# Fitting a nanobody to an acidic, aromatic site on lysozyme

This site on lysozyme mixes acidic side chains with aromatic rings, many of them on loops. Carboxylates are costly to bury without polar partners, while rings offer packing surface to a binder of matching shape.

Target sequence: MDVSSHQGAVAWPTLWSSGVRWAYAKATEGTYYTNPYHSQQYGGSYDVGMIRGAYHFGTPDTASGAAQADYFVARGGAWSADGRTLPGVLDIEWNPYGDACYGKSPSGMVSWISDFLDRYRELTGRSAVIYTATSWWKQCTGNYAGFASTTPLWIARYASTAGELPAGWSTYTMWQYTSTGPTVGDHDRFNGTVDRVRALATG

Starting nanobody: QLQLVESGGGLVQAGGSMRLSCAASRNISYYIMGWHRQAPGKQRELVAKIPYRVGFYADSVKGRFTISRDNTKNTVYLQMNSLKVEDTAVYYCAAGEPRQRGPYWGQGTQVTVSS

All structures and binding outcomes here are computed from modelled interfaces, not measured. Numbering runs sequentially along each chain, without an antibody scheme. Each design is compared with the reference, the best design so far. Initially that is the starting nanobody, which has no reliable placement on the target.

## I32->N + P51->G

These replacements put an amide in CDR1 and a flexible glycine in CDR2, at positions whose original contacts are unknown. With both made, the binder is predicted to bind less strongly. Its placement stays uncertain, and neither replacement can be blamed alone.

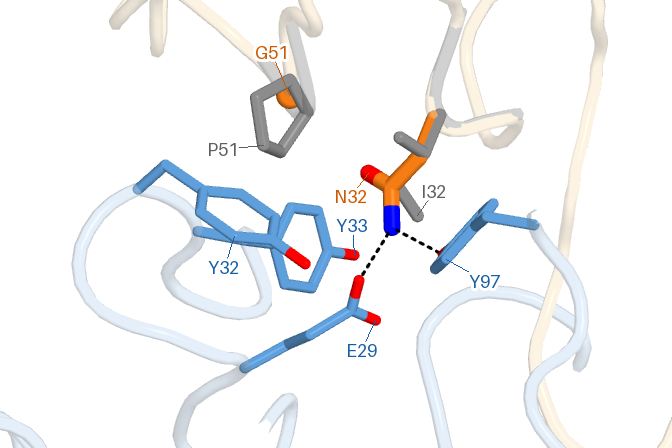
Binder I32->N + P51->G near target E29, Y32, Y33 and Y97, with the old binder laid onto the new pose, old side chains gray, new ones orange and target residues blue. The close-ups each come from a single predicted structure, whose polar contacts are dashed; the text counts only contacts that most of the models share.

## V54->T

Binder V54 in CDR2, with no established partner, trades a methyl group for a hydroxyl. This probably leaves predicted binding about as tight, and the reference stands. The threonine makes no consistent contact with the target, which may explain the indifference.

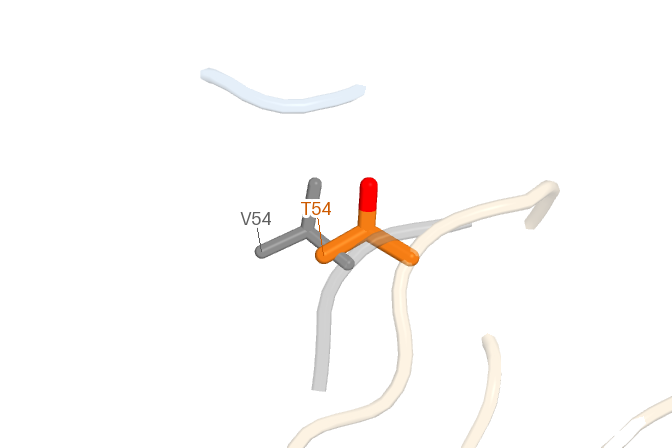
Binder V54->T, with no target residue close enough to draw.

## Y30->D

In CDR1, binder Y30, whose contacts are unresolved, becomes a small acid. Benchmarked against the reference, this design ranks about equally for predicted binding and is not kept. No dependable pose emerges to explain the tolerance.

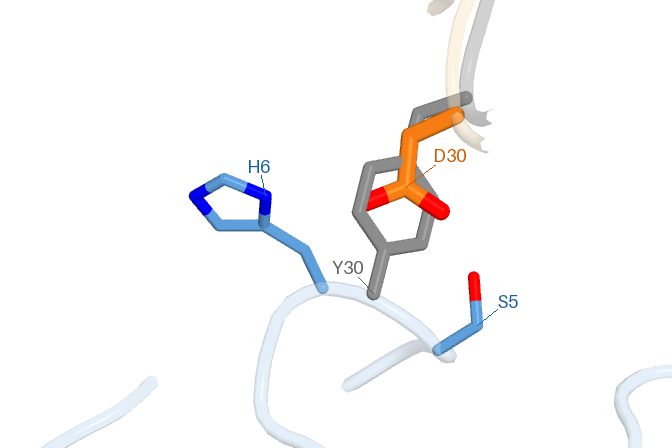
Binder Y30->D beside target S5 and H6.

## K49->V

Binder K49 in CDR2 has no assignable partner, and valine removes its charge and reach. Edited this way, the binder is expected to bind less strongly. The pose remains unsettled, though losing a positive charge could plausibly hurt against an acidic site.

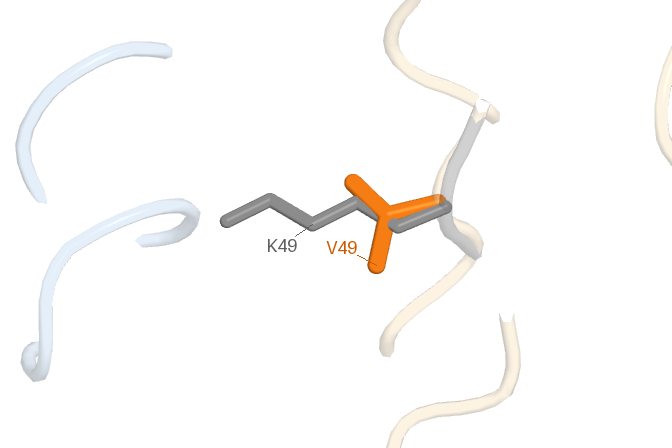
Binder K49->V, with the old binder laid onto the new pose and no target residue near enough to draw.

## R99->W

A bulky indole replaces binder R99 in CDR3, whose contacts are undetermined. The modelled binder probably holds the target less tightly as a result. Tryptophan cannot be placed reliably, but it lacks the charge with which arginine might pair with target carboxylates.

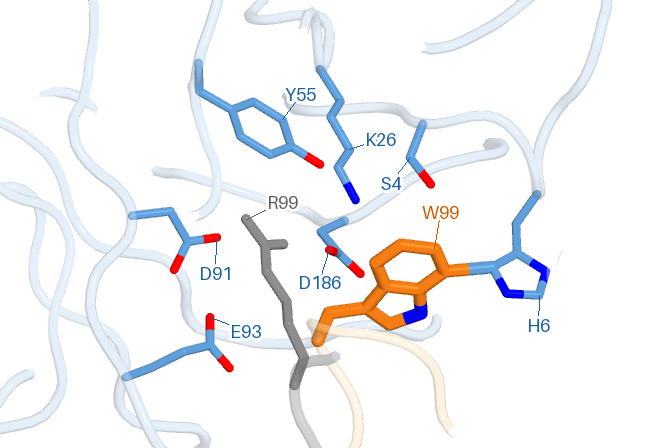
Binder R99->W among target residues including Y55, D91, E93 and D186.

## G96->Y

Binder G96 in CDR3, also without known contacts, gains a large ring. Against the reference, the design ranks lower for predicted binding. The loop may need glycine's smallness or flexibility, although there is no trustworthy pose to confirm it.

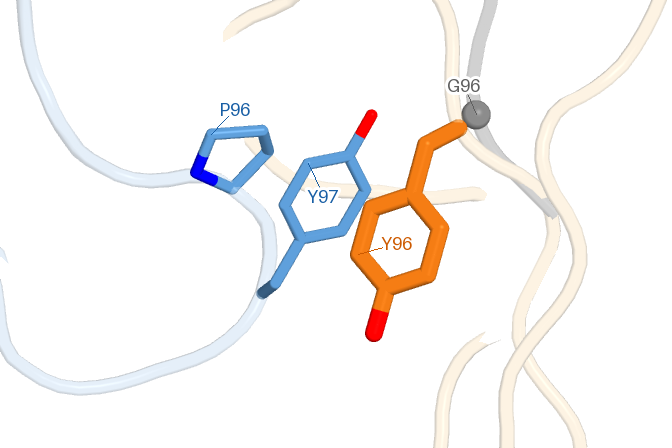
Binder G96->Y near target P96 and Y97, with the old binder laid onto the new pose.

## R99->Y

Binder R99, still unplaced in the reference, becomes tyrosine. With this replacement, the binder is predicted to bind less strongly. Contacts again cannot be assigned, but the losses with two neutral aromatics suggest that arginine's charge or flexible reach matters.

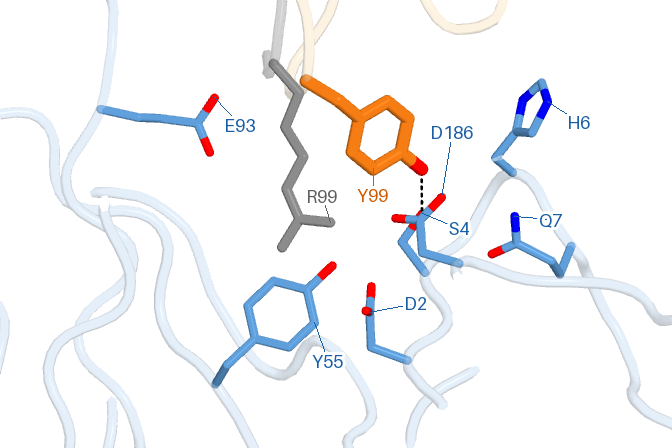
Binder R99->Y among target residues including D2, Y55, E93 and D186.

## Y30->A

Alanine strips the ring from binder Y30, which has no defined partner. Predicted binding probably stays about as tight, so the starting nanobody remains the reference. The pose is unresolved, but both alanine and aspartate imply that the ring contributes little in this background.

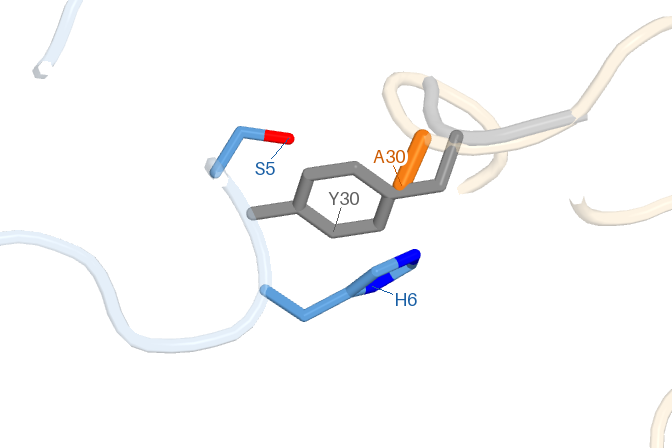
Binder Y30->A beside target S5 and H6.

## E97->I

Binder E97 in CDR3, an acid with no known contacts, becomes a branched hydrocarbon. Compared with the reference, the design ranks higher for predicted binding, and the replacement is carried forward.

The binder can now be placed, with its I97 resting against target H6. That packing may help, as may removing a negative charge that approaches an acidic surface.

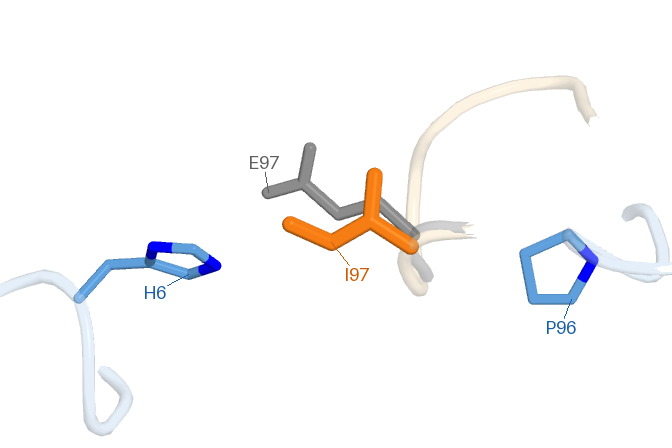
Binder E97->I near target H6 and P96.

## P51->Y + Y52->D

In CDR2, binder P51 lies against target Y32, and binder Y52 against target Y33. The first becomes tyrosine and the second aspartate. Together they probably leave the modelled binder attached far less tightly.

The design no longer has a reliable pose. Disrupted ring packing and an added acid are both plausible causes, and the pair does not separate them.

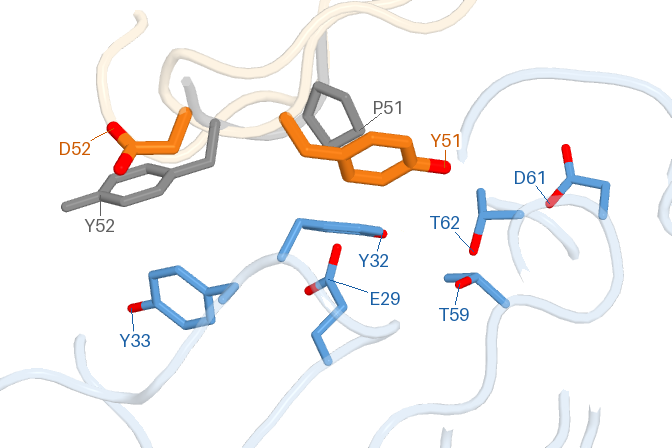
Binder P51->Y + Y52->D laid onto the earlier design's pose, near target residues including E29, Y32, Y33 and D61.

## A95->M

Binder A95, at the base of CDR3, only grazes target Y97, and methionine lengthens it considerably. So edited, the binder is expected to bind far less strongly. Its placement becomes uncertain, perhaps because the longer side chain crowds the target loop or displaces CDR3.

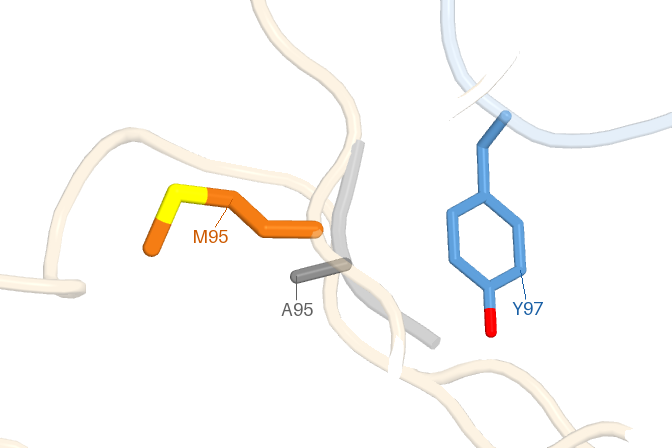
Binder A95->M beside target Y97.

## G55->P + P103->M

Binder G55 in CDR2, which has no persistent target contact, becomes proline. Binder P103 in CDR3, which sits against target Y97, becomes methionine. This design ranks far above the reference for predicted binding, and both replacements are kept.

Binder P55 still has no regular partner, and M103 retains the contact with target Y97. The gains appear elsewhere: binder I32 meets target P96, binder H36 hydrogen-bonds to target Y97, and binder V54 settles against target Y32. Stiffening one loop while freeing another may reseat the binder, but neither replacement earns the credit alone.

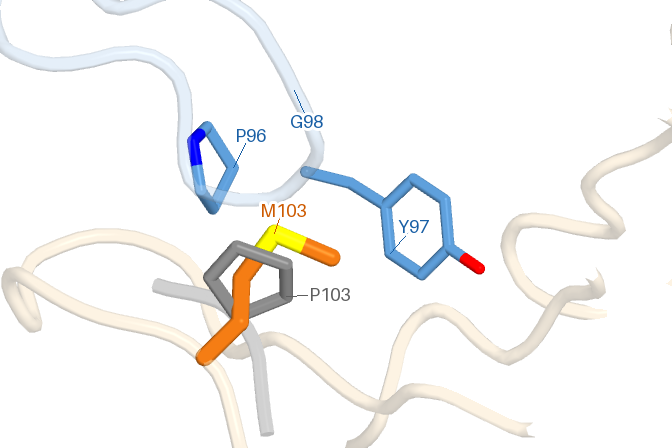
Binder P103->M near target P96, Y97 and G98.

## P51->V

Valine replaces binder P51, which leans on target Y32. This probably leaves predicted binding far weaker, so proline stays. Valine touches the same ring, and the contacts therefore do not explain the loss. Proline's backbone constraint may be what counts, consistent with the losses in both paired designs that remove it.

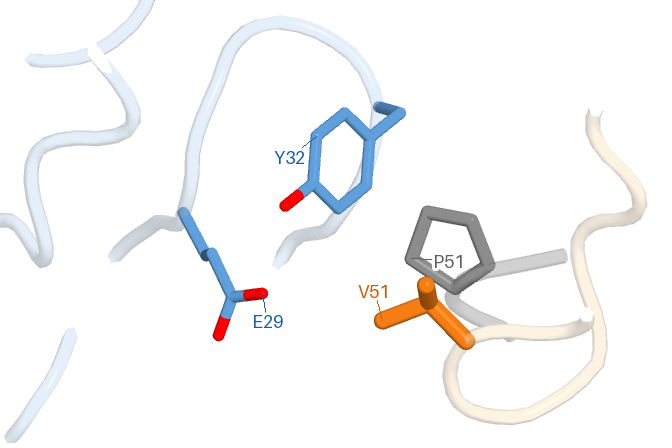
Binder P51->V near target E29 and Y32.

## I32->G

Binder I32 in CDR1 packs against target P96 and Y97, and glycine removes its side chain entirely. With this replacement, the binder is predicted to bind far more strongly and becomes the reference.

Binder G32 only brushes target Y97. That tyrosine loses its hydrogen bond to the backbone of binder G34, along with its hydrogen bond and packing with binder H36. In exchange it gains packing from binder P51 and P98, while binder M103 reaches target P96. Removing bulk seems to let the target loop settle differently, in a fit worth more than the lost hydrogen bonds. Asparagine, tried earlier, retains bulk and is confounded by its accompanying replacement.

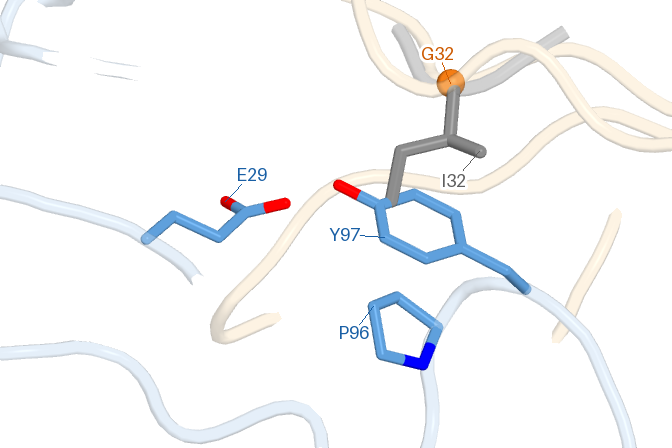
Binder I32->G near target E29, P96 and Y97.

## I97->H

Binder I97, now in light contact with target H6 and P96, becomes histidine. Benchmarked against the reference, the design ranks far lower for predicted binding.

Histidine skims only target P96, and binder R99 loses its packing against target Y55 and Y131. The rigid ring may shift CDR3 enough to unseat the nearby arginine.

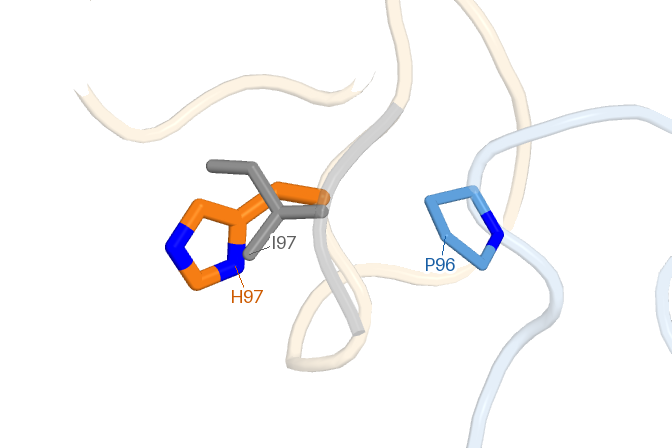
Binder I97->H near target P96, with the old binder laid onto the new pose.

## I97->Q

Glutamine puts a flexible, neutral amide where binder I97 grazes target H6 and P96. Modelled binding probably remains about as tight, and isoleucine is retained.

Glutamine keeps both light contacts. Since it resembles the original glutamate without the charge, the earlier gain at this position may owe more to removing an acid than to adding hydrophobic surface.

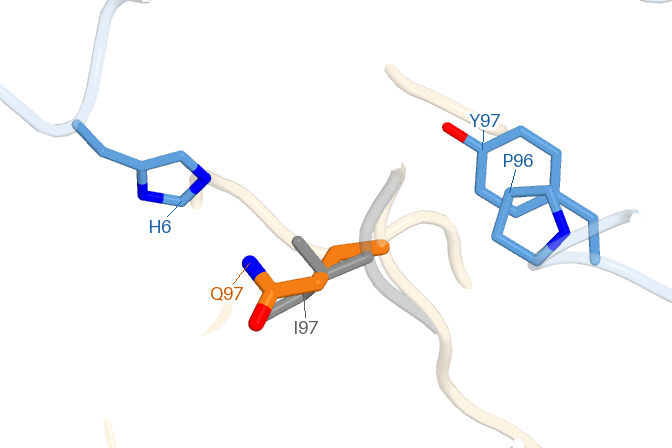
Binder I97->Q near target H6, P96 and Y97.

## I32->G + G55->P + E97->I + P103->M

The best design carries these four replacements. It ranks far above the starting nanobody for predicted binding and has a confidently modelled interface.

Final sequence: QLQLVESGGGLVQAGGSMRLSCAASRNISYYGMGWHRQAPGKQRELVAKIPYRVPFYADSVKGRFTISRDNTKNTVYLQMNSLKVEDTAVYYCAAGIPRQRGMYWGQGTQVTVSS

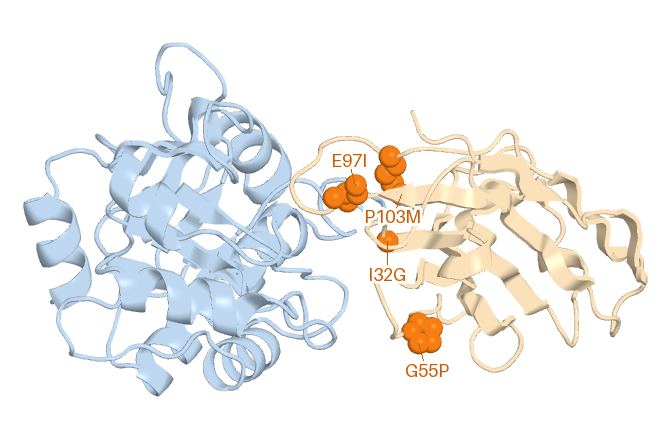
The whole final complex, with the target pale blue, the binder pale orange and side chains that differ from the start as orange spheres.

## What this target wants from a binder

The predictions favor positive charge facing the target's acids. Binder R99 forms salt bridges with target D2, D91, E93 and D186 and lies against target Y55 and Y131. Binder K49 pairs with target D61.

Around those charges, they favor rings and nonpolar side chains against the target's loops. Binder P51, V54 and F56 gather around target Y32, while binder Y52 contacts target Y32 and Y33 and hydrogen-bonds to target E29. Binder P98 and M103 cover target P96 and Y97, and binder R101 rests on target W94. Binder Y30 meets target H6, although its importance in this pose is untested.

The modelled fit also prefers small residues at binder positions 32, 95 and 96, proline at 51, the P55 and M103 pair, and isoleucine or glutamine at 97. The predictions argue against adding bulk at the base of CDR3, placing glutamate or histidine at binder position 97, or trading the charges of binder K49 and R99 for hydrophobic surface.